Target, a leucine-rich repeat domain-containing protein from Blautia obeum: MSSVKVGRSVRLIGKQCFYGCKKLRTLNIQSPGLSQKYTGSNAFKGTPAKMKVYVPRKQAKNYKKLFLKRGMRKTVTFKGIR

Starting binder, a 126-residue nanobody (VHH): QVQLVESGGGLVQAGDSLRLSCAASGRTFSLLIMAWFRQAPGKEREFVAAINRSGEIEYYADSVRGRFTISKDNAKNTVNLRMNSLKSEDTAIYYCAAATRPLGARVYQAGNYDYWGQGTQVTVSS

Folding the sequences together gives this model.
């Protein structure tokens, strides 16, 4: 499993949803509606240091902070998309 | 308690598109994830794509990223795999699978799936 797409309507990412996905290379987040309240602990813990994360441009700064708090490595690349 | 039936396989040319469908029947509300695996002659069954119950989170193997799209029609209890830009290495028997529990990182492991279809053959000629 090397790629995950999170659709536009997603508001909830569960606890440990992508925990330990060591082969994940591309995470495409189309949803603009993710939040701390509805993003579970350790959702991204154990994901790779070298990963490309595509997010809606308007949410890029907030999503970077959020995903780091949920276990994502600070070394990953964030790219804003429309 | 759940039956899965694949359809849509066939013989196509490299570069063509094909759409597979997996119809689920029985206690389908218990299914939390559905997936496609494939097995080429002489190879192990490998993960292709998966989708969660709501249809909003899609998982892909690197070999199909950007070419295949998994989708779900909850009204019809079907999961579809749209395969674009087909290559000879996509030739395989494609299997639909389903699990009654969240899998997370284990989504790519065939052993974690509770229900399996009989498979549909896809053959891509060059």
């Amino acid at each position: 499993m090397s790629s995950v797409k999170v659709g536009r309507s997603v508001r909830l990412i569960g606890k440990q949803c992508f925990y330990g996905c060591k082969k994940l290379r591309t995470l495409n987040i189309q949803s603009p509606g993710l939040s701390q309240k509805y993003t579970g602990s350790n959702a991204f813990k154990g994901t790779p240091a070298k990963m490309k994360v595509y997010v809606p441009r308007k949410q890029a700064k907030n999503y970077k902070k959020l995903f780091l708090k949920r276990g994502m490595r600070k070394t990953v690349t964030f790219k804003g998309i429309r | 308690q759940v039956q899965l039936v694949e359809s849509g396989g066939g013989l196509v040319q490299a570069g063509d598109s094909l759409r597979l469908s997996c119809a689920a029947s029985g206690r389908t509300f218990s299914l939390l994830i559905m997936a496609w695996f494939r097995q080429a002659p002489g190879k192990e069954r490998e993960f292709v794509a998966a989708i969660n119950r709501s249809g909003e989170i899609e998982y892909y193997a690197d070999s199909v990223r950007g070419r295949f799209t998994i989708s779900k029609d909850n009204a019809k209890n079907t999961v579809n795999l749209r395969m674009n830009s087909l290559k000879s290495e996509d030739t395989a028997i494609y299997y639909c699978a389903a699990a009654t529990r969240p899998l997370g990182a284990r989504v790519y492991q065939a052993g974690n799936y509770d229900y399996w279809g009989q498979g549909t053959q896809v053959t891509v000629s060059s």

The site lay near the target's N-terminus: strand residues S2 to V6 and T26, plus loop residues including M1, G7 to V10 and K15 to C21. Numbering is sequential along each chain, with no antibody scheme applied. All structures and binding effects came from prediction, and none from laboratory measurement. The starting binder, the first incumbent, could not be placed reliably on the target.

## Design 1

The E56I+E58W variant was predicted to lose affinity. Two acidic CDR2 side chains became hydrophobic, but neither version had a dependable pose, so contacts could not explain the loss.

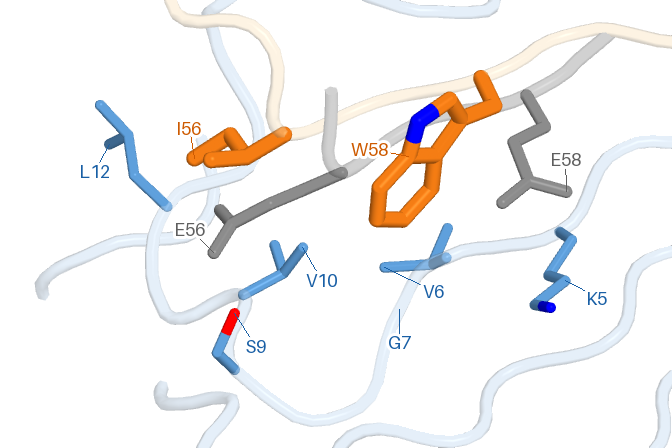
E56I+E58W near target K5, G7 and V10, with old side chains gray, new ones orange and target residues blue. Throughout, dashed lines are the polar contacts of just the one model drawn; the description keeps to bonds found in a majority of the models.

## Design 2

Set against the incumbent, I57K+V107T showed inferior predicted binding. Hydrophobic residues in CDR2 and CDR3 became polar, again without a credible pose to interpret. The starting binder stayed.

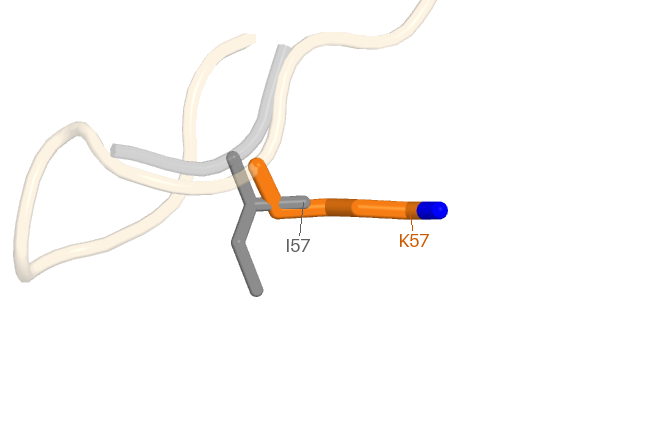
I57K, with the old binder laid onto the new pose and no target residue close enough to draw.

## Design 3

In this binder, I57F+G104L boosted predicted binding. A defined pose emerged, with F57 of CDR2 resting against target V6, V10 and F18, while L104 of CDR3 only grazed target C17. An aromatic ring suits such a hydrophobic patch and plausibly mattered more, though neither replacement was tested alone. This became the incumbent.

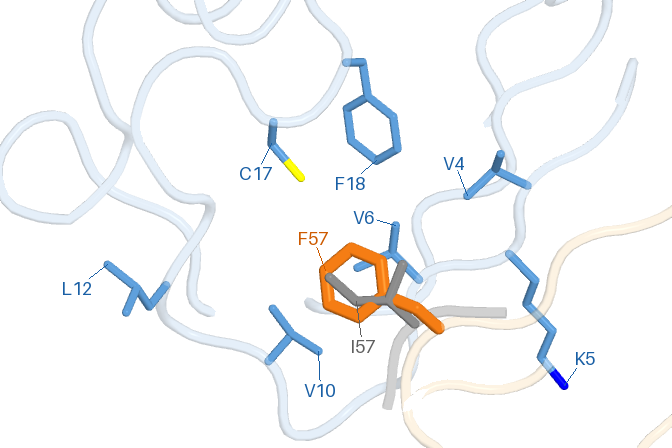
I57F beside target V6, V10 and F18.

## Design 4

With P102Y+A105P, modelled association deteriorated sharply. In the incumbent's CDR3, P102 had no persistent target contact and A105 brushed target M1, C17 and C21. The variant had no reliable pose. Removing one proline and adding another may have reshaped the loop.

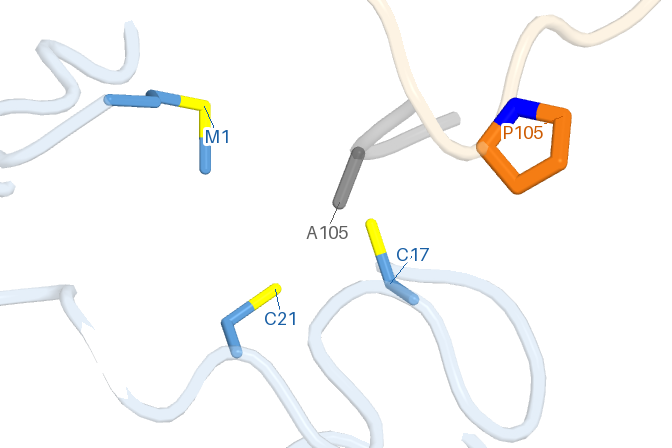
A105P near target M1, C17 and C21, with the variant laid onto the earlier pose.

## Design 5

Relative to the incumbent, E58W+A105W strongly favored predicted complex formation. Where alanine had hardly reached, W105 lay against target M1, F18, G20 and C21 and hydrogen-bonded to the backbone of target Y19. Tryptophan offers both a broad nonpolar face and a hydrogen-bond donor, which probably suited this loop. Binder W58 gave up the salt bridge to target K5, kept the backbone hydrogen bond and packing there, and also reached target G7. Both replacements were carried forward.

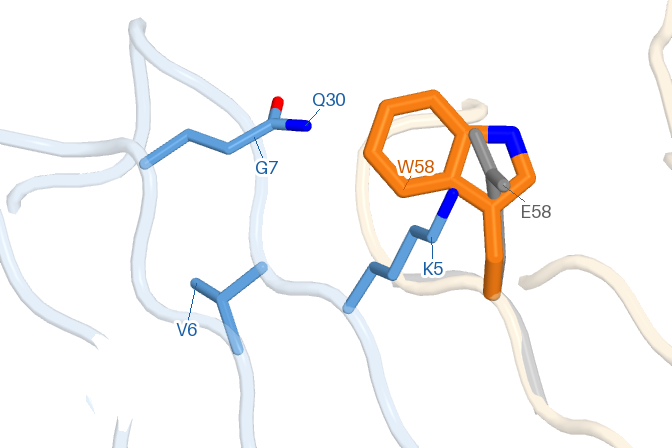
E58W beside target K5, V6 and G7.

## Design 6

The W58E+L104R variant was expected to gain affinity. Binder E58 recovered its salt bridge to target K5 while giving up contact with G7. Where L104 had skimmed target Q16 and C17, R104 hydrogen-bonded to the Q16 backbone. Either polar contact could have helped, and the reversal suggested that W58 had not been needed for the previous gain. This became the incumbent.

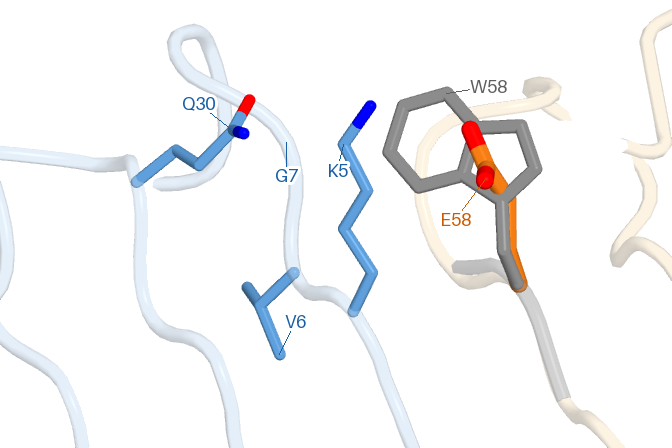
W58E beside target K5, V6 and G7.

## Design 7

W105F+Y108G bound less well than the incumbent in the model. F105, smaller and lacking the indole NH, retained only target C21 and lost the hydrogen bond to Y19. Glycine at CDR3 position 108 gave up the tyrosine's contact with target M1. Both losses may have counted.

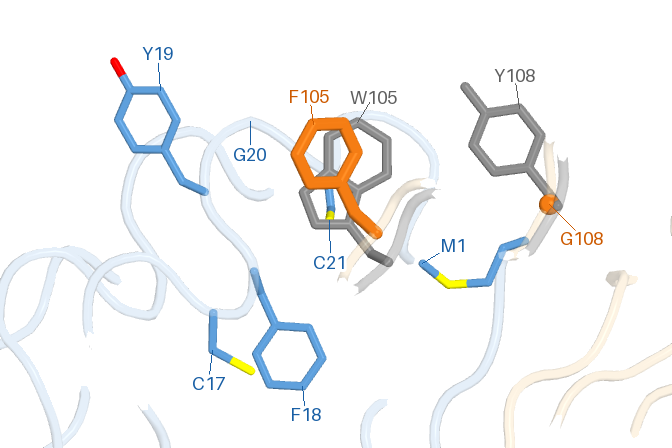
W105F+Y108G near target M1 and C17 to C21.

## Design 8

E58A+W105L greatly reduced predicted binding, and no trustworthy pose remained. Alanine could not form the salt bridge to target K5, and leucine lacked the tryptophan's breadth and its donor for target Y19. Weakening CDR2 and CDR3 together was probably too much.

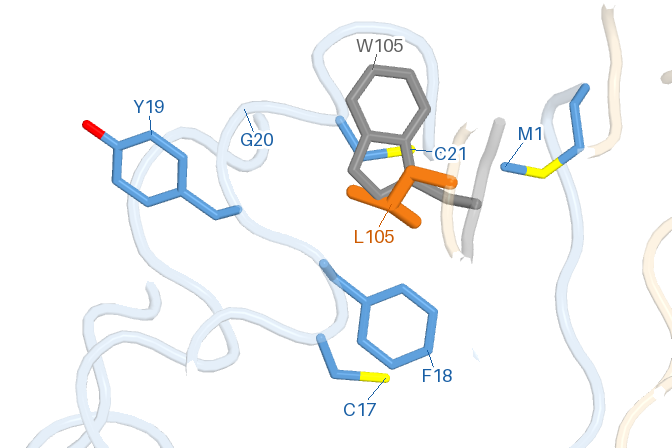
W105L near target M1 and C17 to C21, with the variant laid onto the earlier pose.

## Design 9

With W105P+R106A, computed association fell steeply, and the binder could no longer be placed with confidence. Binder R106 had made no lasting target contact, so losing the tryptophan was the more evident suspect, though an indirect role for the arginine remained possible.

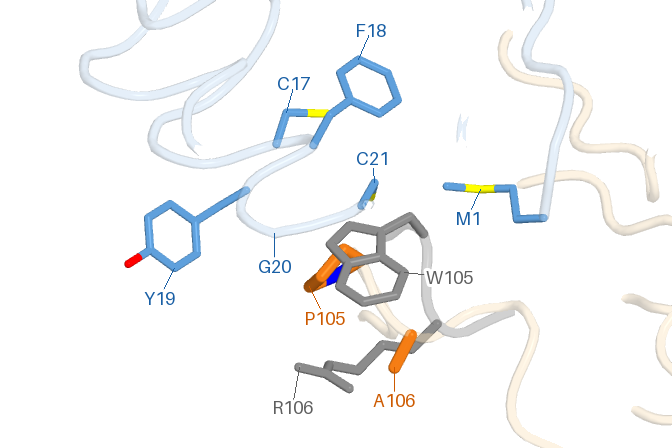
W105P+R106A near target M1 and C17 to C21.

## Design 10

F57V+Y59M strongly disfavored complex formation in the prediction. V57 still met target V6 but no longer V10 or F18, whereas M59 in CDR2 kept the tyrosine's contacts with target M1 and V4. Elsewhere, the E58 salt bridge and the Y108 contact with target M1 disappeared, and binder E56 traded packing against target G7 for a hydrogen bond to S9. Valine seemed too small for the patch.

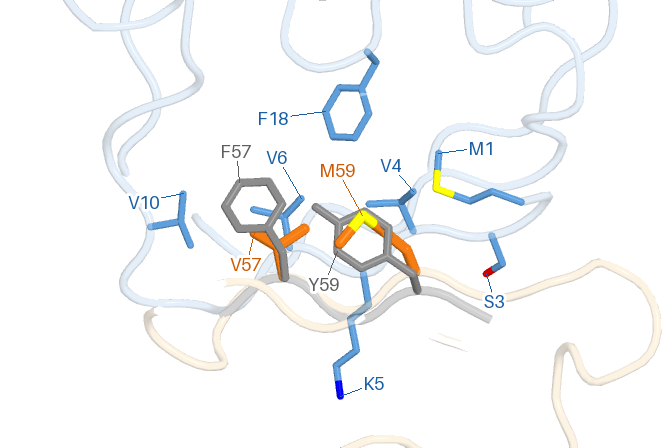
F57V+Y59M near target M1, V4, V6, V10 and F18.

## Design 11

The E56R+Y59F variant was predicted to lose affinity. Like the glutamate, R56 paired its backbone with target G7 and touched V10, but it exchanged packing against G7 for a hydrogen bond to S9. F59 retained target M1 and V4. These small changes did not clearly explain the loss, although added positive charge may have suited this basic target poorly.

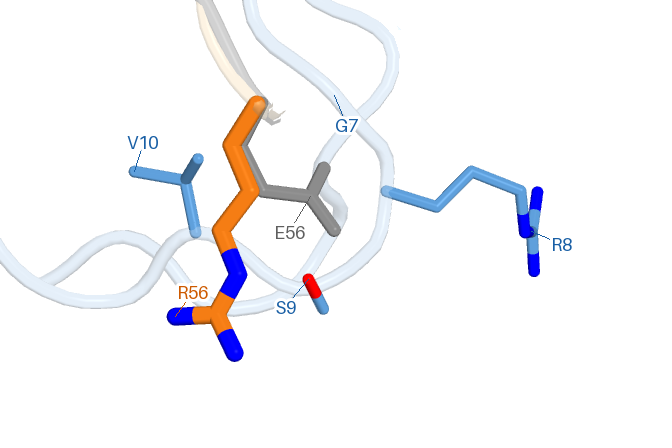
E56R beside target G7, R8, S9 and V10.

## Design 12

Compared with the incumbent, E56M+E58D had far inferior predicted binding and no dependable pose. The two glutamates had paired their backbones with target G7 and K5. Methionine removed a charge, and the shorter aspartate may have reached K5 less well while also favoring strand geometry less.

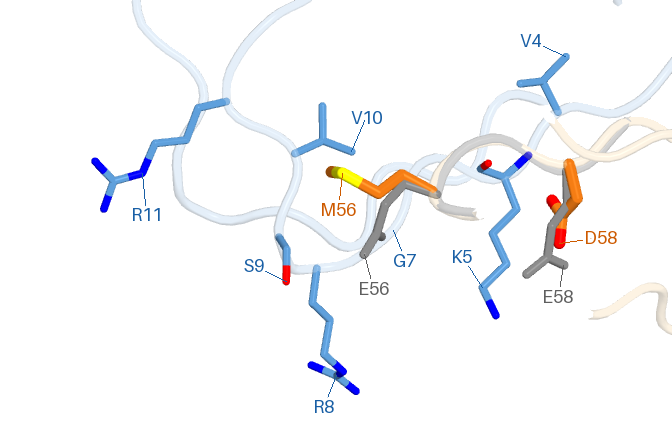
E56M+E58D near target K5, G7 and V10, with the variant laid onto the earlier pose.

## Design 13

In this binder, F57I+Y59M cut modelled binding severely. Restored to isoleucine, position 57 only skimmed target V4, K5, V6 and V10 and missed F18, while M59 held target M1 and V4. Binder E56 again swapped packing against target G7 for an S9 hydrogen bond, and binder W105 lost target G20. This supported a need for the ring at 57, but Y59M, shared with design 10, could also have been responsible.

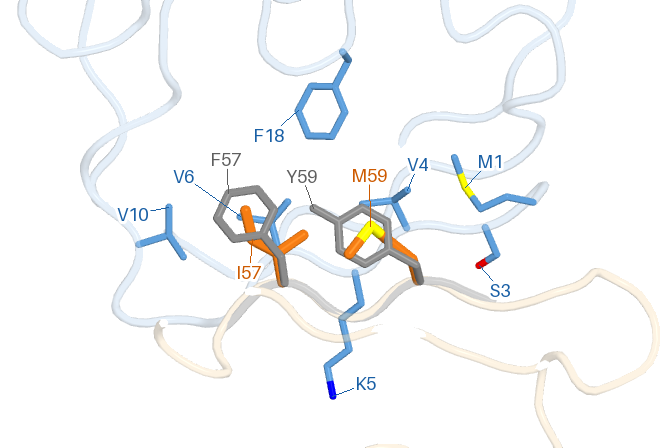
F57I+Y59M near target M1, V4, V6, V10 and F18.

## Design 14

With F57P+Y59F, predicted association deteriorated markedly, leaving no credible pose. Proline removed the ring that had met target V6, V10 and F18, and may have distorted the backbone between binder E56 and E58. Y59F had been compatible with a pose in design 11, making proline the likelier cause.

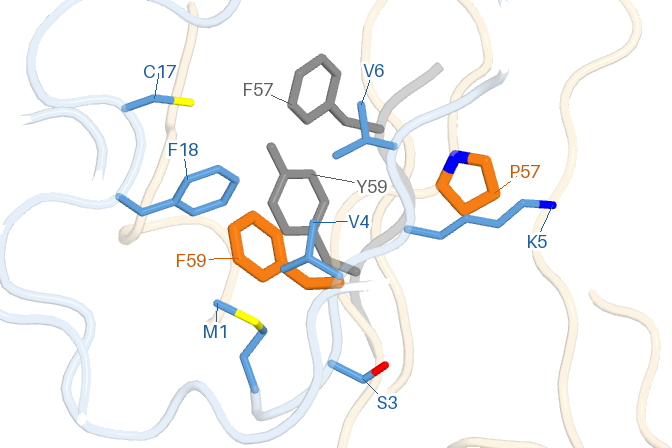
F57P+Y59F near target M1, V4, V6 and F18, with the variant laid onto the earlier pose.

## Design 15

Relative to the incumbent, W105P+Y108L disfavored modelled complex formation. P105 lay against target C17 and F18 but lost M1, G20 and C21, and L108 only brushed M1. Binder R106 took over hydrogen bonding to the target Y19 backbone. That may be why the loss was milder than in design 9, where this arginine was absent.

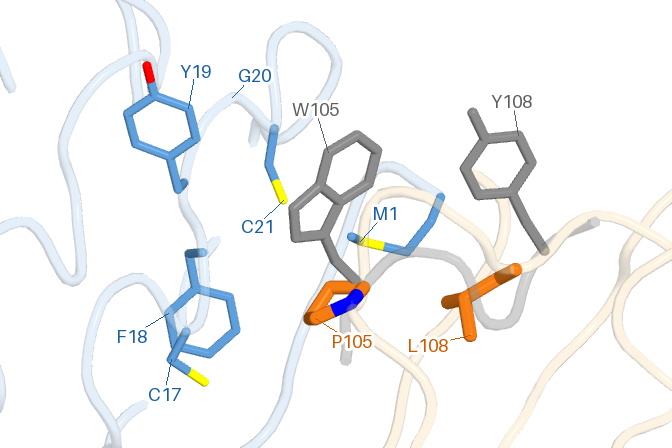
W105P+Y108L near target M1 and C17 to C21.

## Design 16

The P102D+W105G variant was expected to lose a great deal of affinity. Binder position 102 still had no stable target contact. G105 formed a backbone hydrogen bond with target C17, apparently a poor exchange for the tryptophan's packing, though both replacements may also have loosened CDR3.

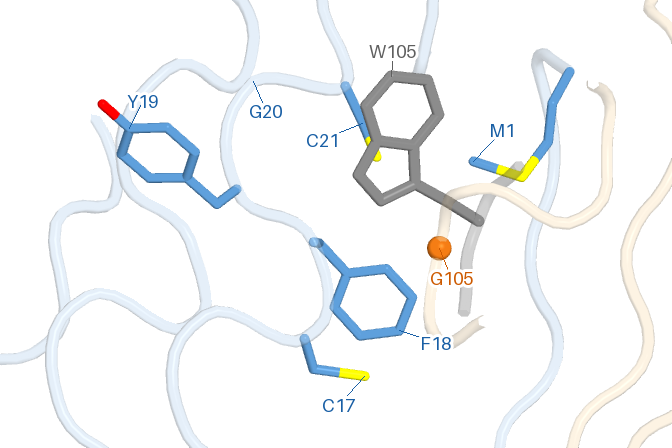
W105G near target M1 and C17 to C21.

## The resulting binder

Design 6 was the best overall, carrying I57F+G104R+A105W relative to the start, with a confidently modelled interface and far better predicted binding.

Its sequence: QVQLVESGGGLVQAGDSLRLSCAASGRTFSLLIMAWFRQAPGKEREFVAAINRSGEFEYYADSVRGRFTISKDNAKNTVNLRMNSLKSEDTAIYYCAAATRPLRWRVYQAGNYDYWGQGTQVTVSS

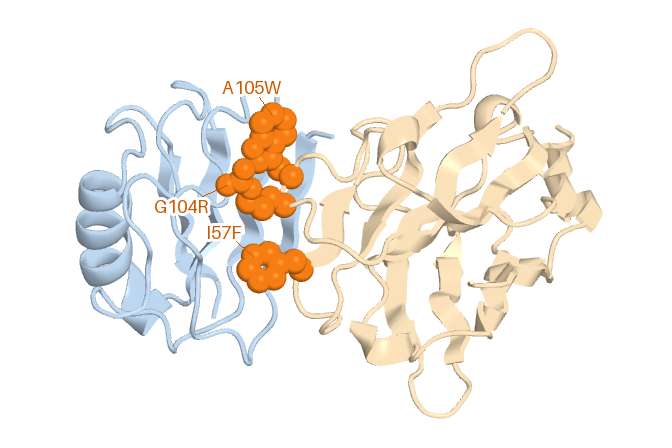
The whole final complex, with the target pale blue, the binder pale orange and side chains differing from the start as orange spheres.

## What this target wants

The predictions favored a binder that paired with the target's N-terminal strand and placed large aromatic side chains beside it. Binder E56, E58 and Y60 made backbone hydrogen bonds to target G7, K5 and S2/S3 respectively, with E58 adding a salt bridge to K5. Binder F47, Y59 and Y108 gathered around target M1, while framework D62 and R65 met target S2 and S3.

The favored side chains were phenylalanine at 57, against target V6, V10 and F18, and tryptophan at 105, covering M1 and the F18 to C21 loop while hydrogen-bonding to its backbone. Glutamates at 56 and 58, tyrosines at 59 and 108, and an arginine at 104 reaching the target Q16 backbone completed the preferred set.

The predictions argued against smaller residues or proline at 57 and 105, and against replacing the CDR2 glutamates. Since replacements always came in pairs, each single-position preference remained an inference.